# Reading a greasy, acidic groove: a nanobody against a DUF2188 protein

The target is a DUF2188 domain-containing protein from Bacteria candidate phyla, and the binder is a nanobody of 115 residues. The site poses a mixed chemical problem. One target helix offers oily Leu38 and Ile42 alongside acidic Glu34, Glu37 and Glu41. Next to it runs a strand, Thr26 to Val29, whose side chains are mostly small or oily and whose backbone offers hydrogen bonds. A binder has to satisfy grease, negative charge and exposed backbone at once.

Target sequence: MIPKQVWVSPNEDGWKVKSAGADRATAIVETKAEAVELAREIAMNKKAELIVQNSDGEIGWRNSYGSDTFPPRG

Starting nanobody: EVQLVESGGGLVQAGESLRLSCAASGSISHIAYMGWYRQPPGKQREGVAAIYNTGMPQYAESVKGRFAISKANAKNTVYLQMNSLRPEDTAVYYCKVFRRLRDYWGQGTQVTVSS

Co-folded model of the target and the binder:
Amino acid sequence: MIPKQVWVSPNEDGWKVKSAGADRATAIVETKAEAVELAREIAMNKKAELIVQNSDGEIGWRNSYGSDTFPPRG
Amino acid sequence: EVQLVESGGGLVQAGESLRLSCAASGSISHIAYMGWYRQPPGKQREGVAAIYNTGMPQYAESVKGRFAISKANAKNTVYLQMNSLRPEDTAVYYCKVFRRLRDYWGQGTQVTVSS
């Protein structure tokens, strides 16, 4: 089964959060930190891989939530 | 900073519908998402639905097809339409706003679904 992915990418207006294969972004926010926290929650809920790009577009880091169940934020 | 006013909870029978509302005020610029969480009796709080600043919704698997989240024109009020309610949906429902790395929570509204 192909693992689900949530991407955090630099965007003209800040930082974009997008599920792989989606037609459009889930969210666009001002800072990388905000995008990462939002994307982490999404990836945990979907048991997906979180992939975080640097400002230059290269992959900076990634983390998998596919085998773990994690409570929602808050 | 951010104030949330929830409404719409109550007691209903299985199969019926309820609509929750949450209005945000105060420092409301740059809200990344608004959403609904619930805490069933004796269980941990769990995510139900969220609507992101692009208009994209997300749902927990247990409510897909039955619940719908939407946002009013001002983008400061979010609604949760809950259809085909089940006793398992009984919980305190909380509105949440995520803004600039902070969570803001409503005080919660009780939803009770009797069989």
């Amino acid at each position: 089964m192909i693992p689900k992915q949530v991407w955090v990418s630099p965007n003209e207006d800040g930082w974009k959060v997008k599920s792989a294969g989606a037609d459009r972004a889930t969210a666009i926010v001002e800072t990388k930190a905000e995008a990462v926290e939002l994307a982490r929650e999404i990836a945990m809920n979907k048991k997906a891989e979180l992939i975080v790009q640097n400002s230059d577009g290269e992959i900076g880091w990634r983390n998998s939530y596919g085998s773990d169940t994690f409570p929602p934020r808050g | 900073e951010v104030q949330l006013v929830e409404s719409g909870g109550g007691l209903v029978q299985a199969g019926e519908s309820l609509r929750l509302s949450c209005a945000a005020s105060g420092s409301i610029s740059h809200i990344a998402y608004m959403g609904w969480y619930r805490q069933p009796p004796g269980k941990q709080r769990e995510g139900v639905a969220a609507i992101y600043n692009t208009g994209m919704p997300q749902y927990a698997e247990s409510v897909k097809g039955r619940f719908a989240i939407s946002k009013a024109n001002a983008k400061n009020t979010v609604y949760l339409q809950m259809n085909s309610l089940r006793p398992e949906d009984t919980a305190v429902y909380y509105c949440k706003v995520f803004r600039r790395l902070r969570d803001y929570w409503g005080q919660g509204t009780q939803v009770t679904v009797s069989s």

In the starting model, the binder's CDR2 lay along the strand, while CDR1 and CDR3 met the helix and its acids. No laboratory affinity measurements stand behind this account: structures and rankings alike were computed, so every outcome is a prediction. Each mutant was compared with the parent, meaning the best design so far.

## 1. Y52L

This replacement was in CDR2, where the binder's Tyr52 lay against the target's Thr26, Ala27 and Ile42. The mutant ranked far lower, and the parent stayed. The model no longer placed the complex with confidence, so there were no new contacts to read. Leucine is oily but lacks an aromatic ring, and losing that flat surface probably hurt.

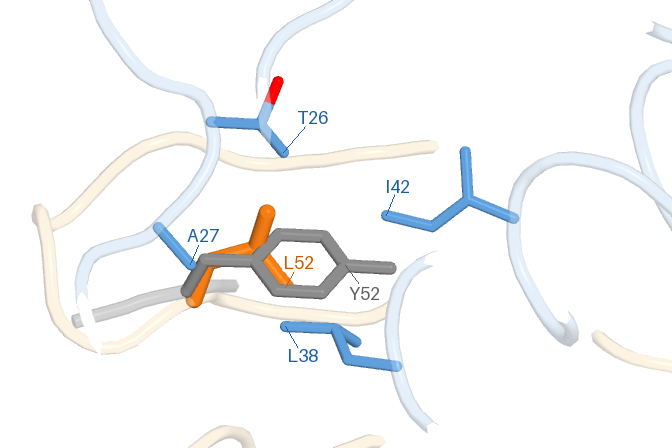
Y52L, with the old side chain in gray, the new one in orange and the target's Thr26, Ala27, Leu38 and Ile42 in blue. The close-ups each come from a single predicted structure, whose polar contacts are dashed; the description keeps to bonds found in a majority of the models.

## 2. A32V

The binder's Ala32, in CDR1, rested on the target's Leu38. Valine adds a little oily bulk there. This mutant ranked far lower and was dropped. Val32 touched the target's Val29 instead of Leu38, and the binder's Tyr52 lost Ala27 and Ile42, although Asn53 gained Ala27. The extra bulk may have disturbed the neighboring aromatic contact.

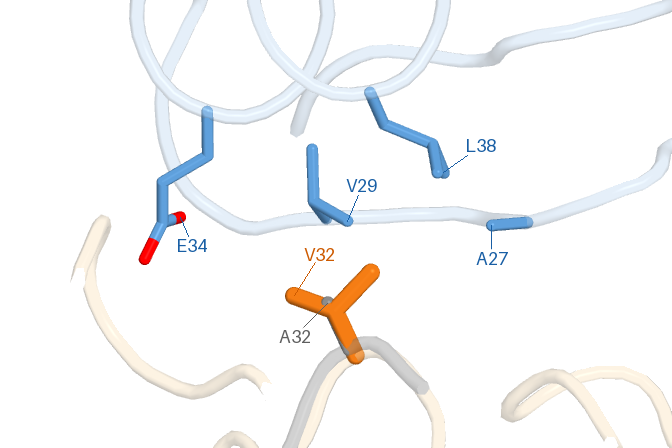
A32V beside the target's Ala27, Val29, Glu34 and Leu38.

## 3. G55D

Gly55 sat in the binder's CDR2 without a steady target contact. Aspartate put a negative charge at that spot, with the target's positively charged Arg24 nearby. The mutant ranked level with the parent, which was kept. Asp55 only grazed Arg24, so the opposite charges probably met too loosely to matter.

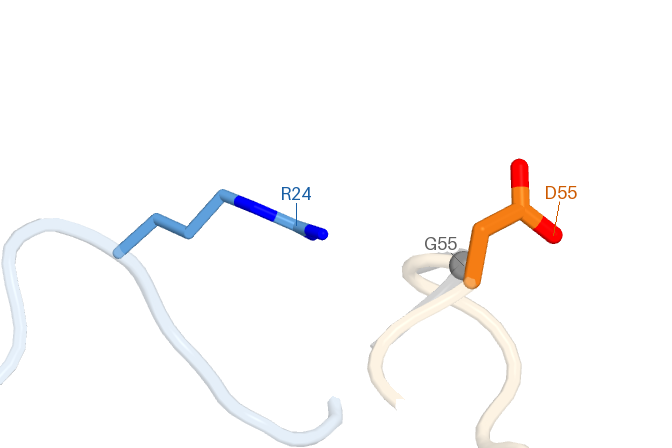
G55D and the target's Arg24.

## 4. N53R and L101A

Two replacements came together. In CDR2, the side chain of the binder's Asn53 hydrogen-bonded to the backbone of the target's Ile28. In CDR3, Leu101 covered the target's Ala33, Glu34 and Glu37. The double mutant ranked far lower, leaving the parent in place, and its pose was too uncertain to interpret. It gave up a compact polar group and an oily side chain together, so the damage can't be assigned to either.

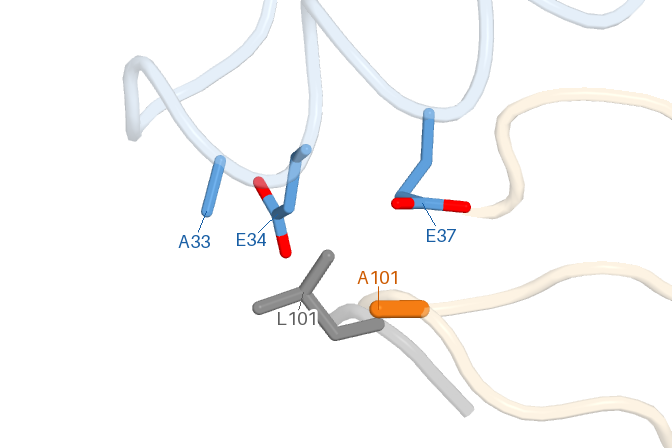
L101A, one of the two replacements, near the target's Ala33, Glu34 and Glu37.

## 5. A32I and M56K

Here Ala32, resting on the target's Leu38, became isoleucine, and CDR2's Met56, which lay on the target's Arg24 and Thr26, became lysine. The pair ranked lower, and the parent was retained. Ile32 reached Val29, Glu34 and Leu38, but Lys56 made only glancing contacts, the binder's His30 let go of Glu30, and Tyr52 lost Ala27. Lysine beside Arg24 sets like charges together, a possible cost, though the two changes weren't separated.

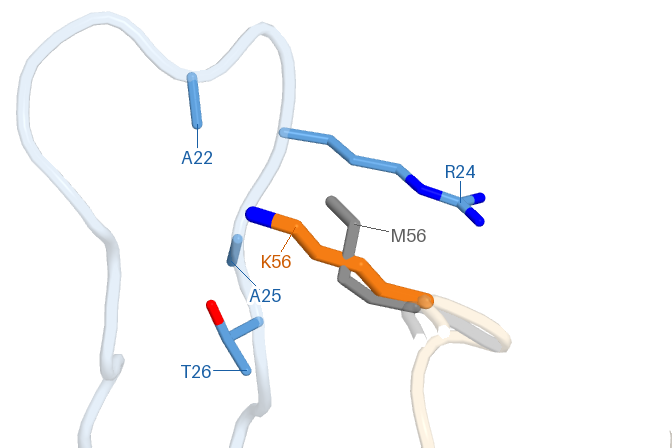
M56K, one of the two replacements, near the target's Ala22, Arg24, Ala25 and Thr26.

## 6. G55E

Position 55 of the binder came up again, still a glycine with no steady contact. Glutamate carries the same charge as aspartate on a longer side chain. This mutant ranked lower, and the parent remained. Glu55 merely skimmed the target's Arg24, while the binder's Tyr33 lost its hydrogen bond to Glu41. The added charge seems to have earned too little to offset such a loss.

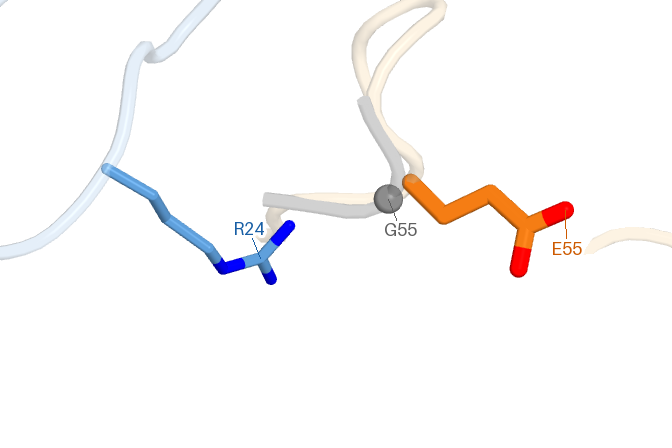
G55E and the target's Arg24.

## 7. Y33H and M56S

The binder's Tyr33, in CDR1, touched the target's Leu38 and hydrogen-bonded to Glu41; Met56 lay on Arg24 and Thr26. They became histidine and serine. The double mutant ranked far lower and was set aside. His33 kept Leu38 but not the bond to Glu41, the binder's Tyr37 lost its own bond to Glu41, and Ser56 kept only Thr26. Weaker polar contact with Glu41 is a likely factor, but the shares of the two replacements are unknown.

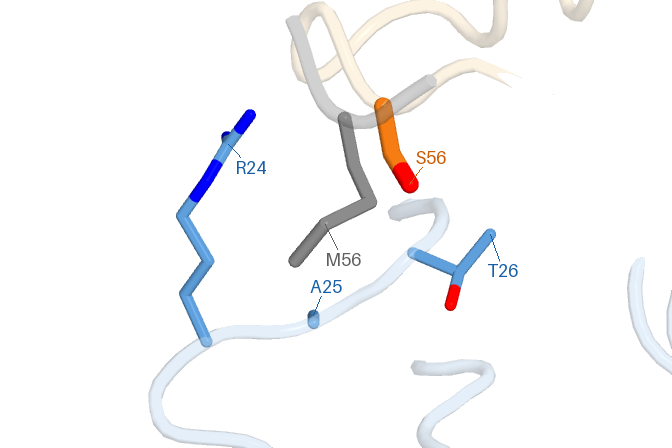
M56S, one of the two replacements, with the target's Arg24, Ala25 and Thr26.

## 8. T54L and F98Y

In CDR2, the binder's Thr54 touched the target's Ala25, Thr26 and Ala27. Its side chain hydrogen-bonded to the backbone of Ala25 and Thr26, and its own backbone bonded to Arg24. In CDR3, Phe98 covered Glu37 and Leu38. With leucine and tyrosine there, the mutant ranked far lower, and the parent stood. Leu54 kept the backbone bond and added Ile28, but its side chain cannot hydrogen-bond; Tyr98 only brushed Glu34 and Glu37. Both changes plausibly hurt.

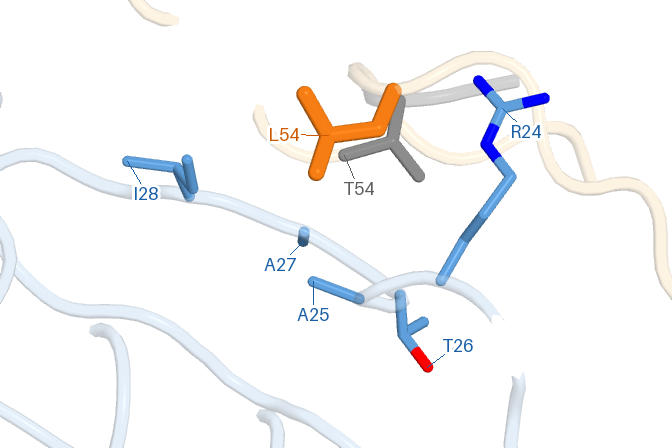
T54L, one of the two replacements, along the target's Arg24, Ala25, Thr26, Ala27 and Ile28.

## 9. Y59F and K96R

The binder's Tyr59, in CDR2, had no steady target contact. Lys96, in CDR3, formed a salt bridge with the target's Glu41. They became phenylalanine and arginine. This mutant ranked higher and became the new parent. Arg96 kept the salt bridge and Phe59 still touched nothing steadily, while Tyr33 lost its bond to Glu41 and Leu101 lost Glu37. The listed contacts don't explain the gain, and the two replacements can't be credited separately.

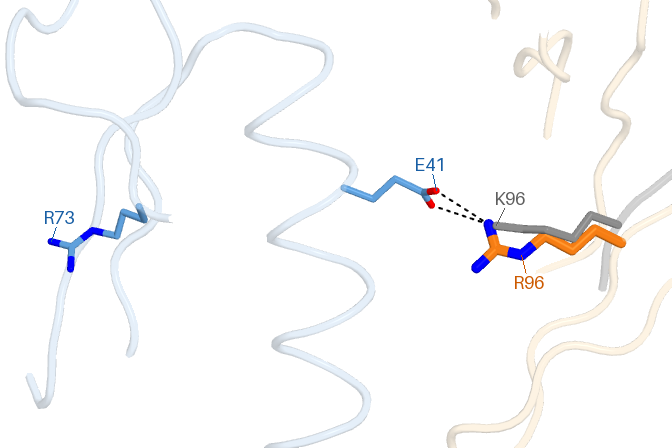
K96R, one of the two replacements, near the target's Glu41 and Arg73.

## 10. T54F

Thr54 of the binder still ran along the target's strand, its side chain bonded to the backbone there. Phenylalanine is larger, aromatic and nonpolar. The mutant ranked far lower, so the parent was kept. Phe54 touched Thr26 and Ala27 and formed a backbone-to-backbone bond with Thr26. Gly55, Tyr52 and Asn53 gained contacts, but Met56 lost both of its own. As with leucine, the side chain's hydrogen bonds were gone, a probable cause.

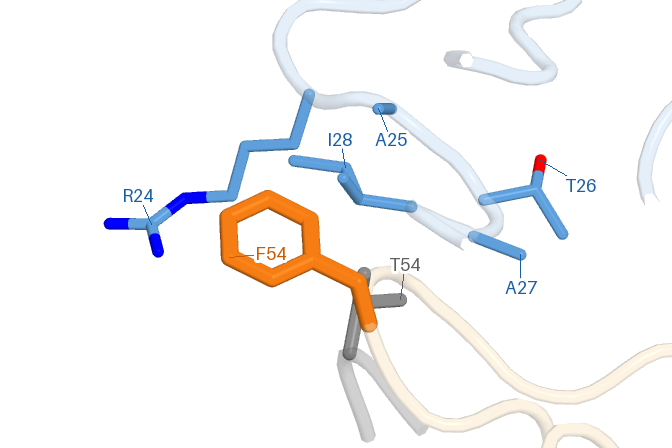
T54F along the target's Arg24, Ala25, Thr26, Ala27 and Ile28.

## 11. Y33M and R96I

In this parent, the binder's Tyr33 only grazed the target's Leu38, while Arg96 held its salt bridge with Glu41. Methionine and isoleucine took their places. The double mutant ranked far lower and went no further. Met33 also just grazed Leu38, Ile96 had no steady contact, and the whole pose shifted. Isoleucine cannot answer Glu41's charge, which probably contributed, though the pairing leaves doubt.

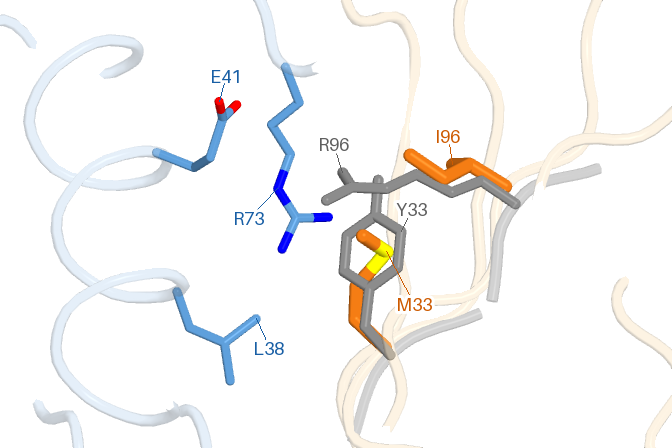
Y33M and R96I together, near the target's Leu38, Glu41 and Arg73.

## 12. Y52F

The binder's Tyr52 again lay on the target's Thr26, Ala27 and Ile42. Phenylalanine keeps the ring and drops the hydroxyl. The mutant ranked higher and became the new parent. Phe52 kept all three contacts and added Leu38. Nearby, the binder's Gln58 settled on Ile42 and Asn45, and the backbone of Phe59 bonded to Asn45, while Thr54 lost Ala25. A less polar ring likely suits this oily patch better.

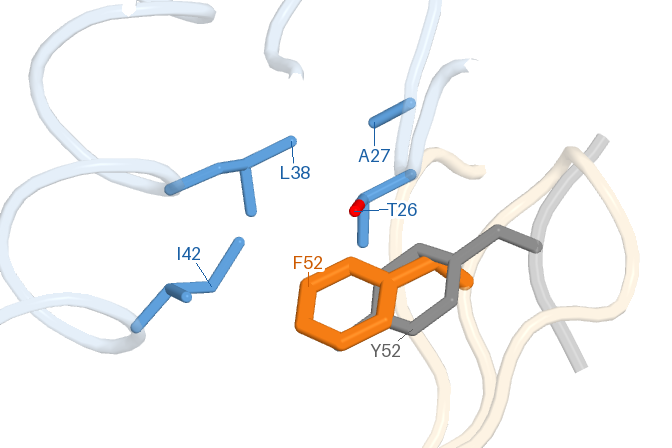
Y52F against the target's Thr26, Ala27, Leu38 and Ile42.

## 13. Y33Q

The binder's Tyr33 now touched the target's Leu38 and Glu41 and hydrogen-bonded to Glu41. Glutamine is smaller, uncharged and polar, without a ring. This mutant ranked higher and was carried forward as the parent. Gln33 still touched Leu38 and still bonded to Glu41, whereas Thr54 lost its bonds to Arg24 and Ala25. Glutamine evidently could do the tyrosine's polar job, but the contacts don't show why it did better.

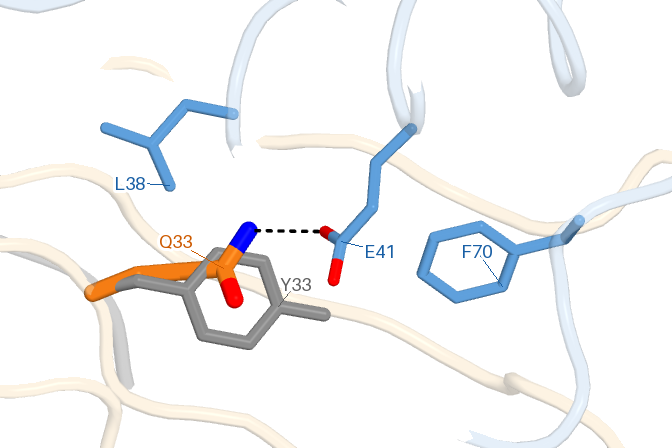
Y33Q beside the target's Leu38, Glu41 and Phe70.

## 14. N53Y

The side chain of the binder's Asn53 still held the backbone of the target's Ile28. Tyrosine is far bulkier but can also hydrogen-bond. The mutant ranked far lower, and the parent was unchanged. Tyr53 kept that bond and gained Ala27, and the binder's Asp103 reached Arg73. Yet His30 lost its bond to Glu30, and both Phe52 and Thr54 lost Ala27. The larger side chain may have crowded its neighbors.

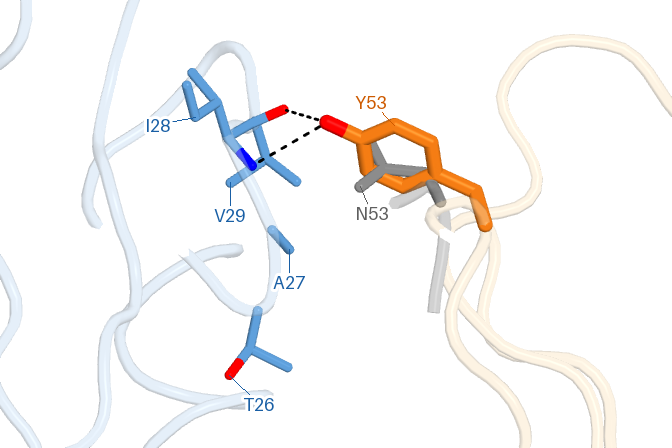
N53Y near the target's Thr26, Ala27, Ile28 and Val29.

## 15. R99S

In CDR3, the binder's Arg99 made only a glancing contact with the target's Glu34. Serine is short and uncharged. The mutant ranked far lower, and the parent held. Ser99 reached nothing steadily, and the binder's His30 no longer lay against Glu30. Removing a positive charge near acidic residues could be unfavorable, but such slight contact changes hardly account for so large a drop.

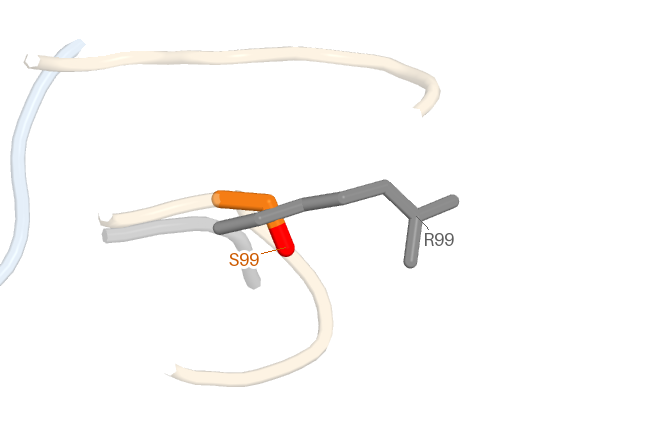
R99S, with the old binder laid onto the new pose; no target residue is close enough to be drawn.

## 16. F52L

The binder's Phe52 now covered the target's Thr26, Ala27, Leu38 and Ile42. Leucine was placed here once more, this time in the newer parent. The mutant ranked far lower and was discarded, again without a pose firm enough to read. Since both residues are oily, the missing aromatic ring is the likelier problem.

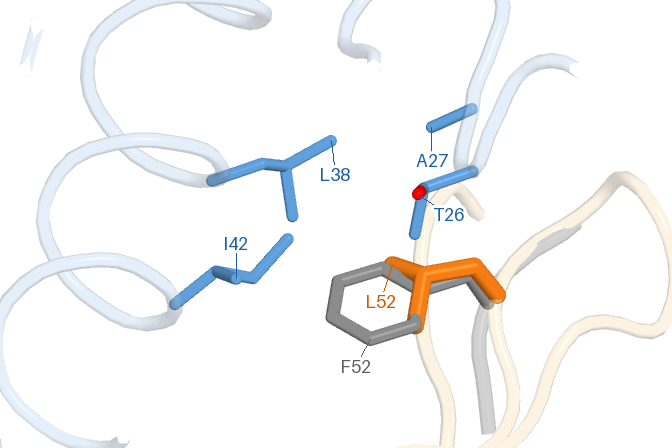
F52L at the target's Thr26, Ala27, Leu38 and Ile42.

## 17. A32Y and R96N

The binder's Ala32 brushed the target's Val29 and Leu38, and Arg96 held its salt bridge to Glu41. They became tyrosine and asparagine. The pair ranked far lower, the parent stayed, and the model gave no dependable pose. Added bulk at 32 and lost charge at 96 are both plausible reasons, and nothing here separates them.

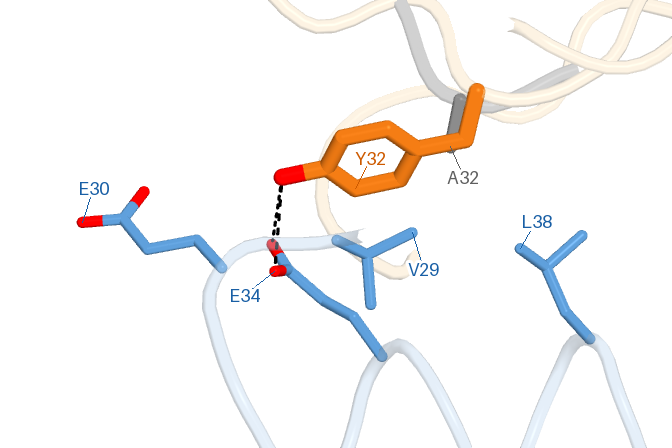
A32Y, one of the two replacements, near the target's Val29, Glu30, Glu34 and Leu38.

## 18. N53L and T54N

The binder's Asn53 and Thr54 both used their side chains to bond to the target's backbone, at Ile28 and Thr26 respectively; Thr54 also touched Ala27. Leucine and asparagine replaced them. This mutant ranked far lower, the parent was retained, and the predicted pose was unreliable. Leucine cannot supply Asn53's hydrogen bond, a likely loss, but the part played by Asn54 stays unknown.

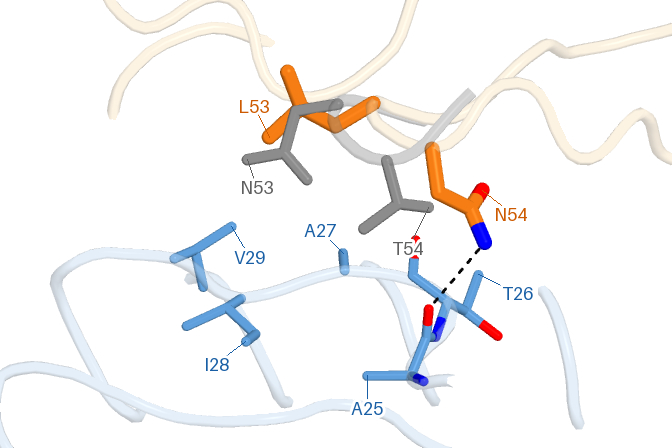
N53L and T54N together, along the target's Ala25, Thr26, Ala27, Ile28 and Val29.

## 19. Q33K and R96Y

The binder's Gln33 touched the target's Leu38 and bonded to Glu41, which also held Arg96's salt bridge. Lysine and tyrosine came in. The double mutant ranked lower, and the parent stayed. Lys33 kept Leu38 and made its own salt bridge with Glu41, Tyr96 moved to Arg73, and Thr54 regained a bond to Ala25's backbone. One salt bridge had replaced another, so the contacts leave the decline largely unexplained.

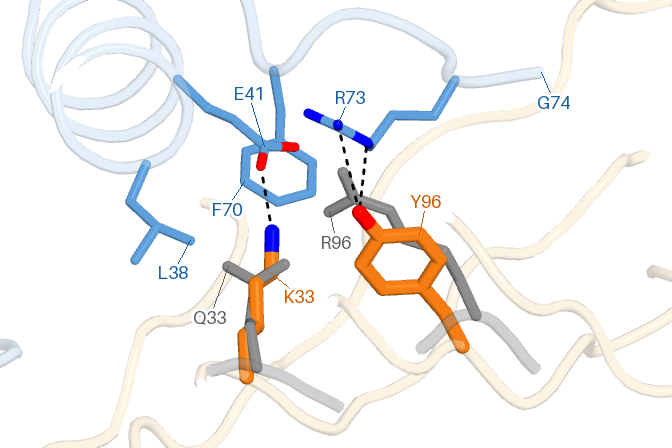
Q33K and R96Y together, near the target's Leu38, Glu41, Phe70, Arg73 and Gly74.

## The design that came out on top

The best design overall was the Y33Q mutant, which also carried Y59F, K96R and Y52F. It was predicted to rank far higher than the starting nanobody.

Final nanobody: EVQLVESGGGLVQAGESLRLSCAASGSISHIAQMGWYRQPPGKQREGVAAIFNTGMPQFAESVKGRFAISKANAKNTVYLQMNSLRPEDTAVYYCRVFRRLRDYWGQGTQVTVSS

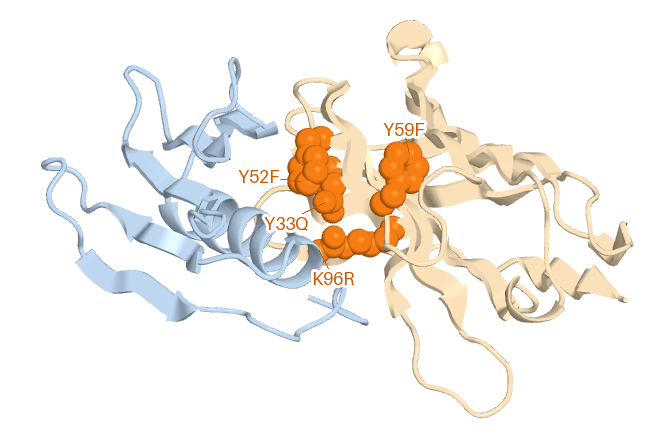
The whole final complex, with the target in pale blue, the binder in pale orange and the side chains that differ from the start as orange spheres.

## What this target wants from a binder

The predictions favor an aromatic, preferably nonpolar side chain at binder position 52, where it covers the target's Thr26, Ala27, Leu38 and Ile42. Phenylalanine ranked above tyrosine, and leucine failed to hold up in either parent.

Beside it, they favor compact residues that can hydrogen-bond to the strand's backbone: asparagine at 53 and threonine at 54. Bulky or oily substitutes ranked far lower, although only N53Y and T54F were tested alone.

Facing Glu41, they favor arginine at 96 and glutamine at 33. The case for arginine is less certain, because every change at 96 came with another. Position 32 seems to want little bulk: valine alone ranked far lower, and larger residues also fared badly in pairs.

An acid at 55 brought no benefit despite Arg24 nearby. Arg99 is best kept, though its contacts don't say why. Met56 is also safest left alone, but lysine and serine were tried there only in pairs. Phe98, Arg100 and Leu101 complete the modelled contact with the helix and Glu30, yet none was tested by itself, so their importance remains an inference from the structure.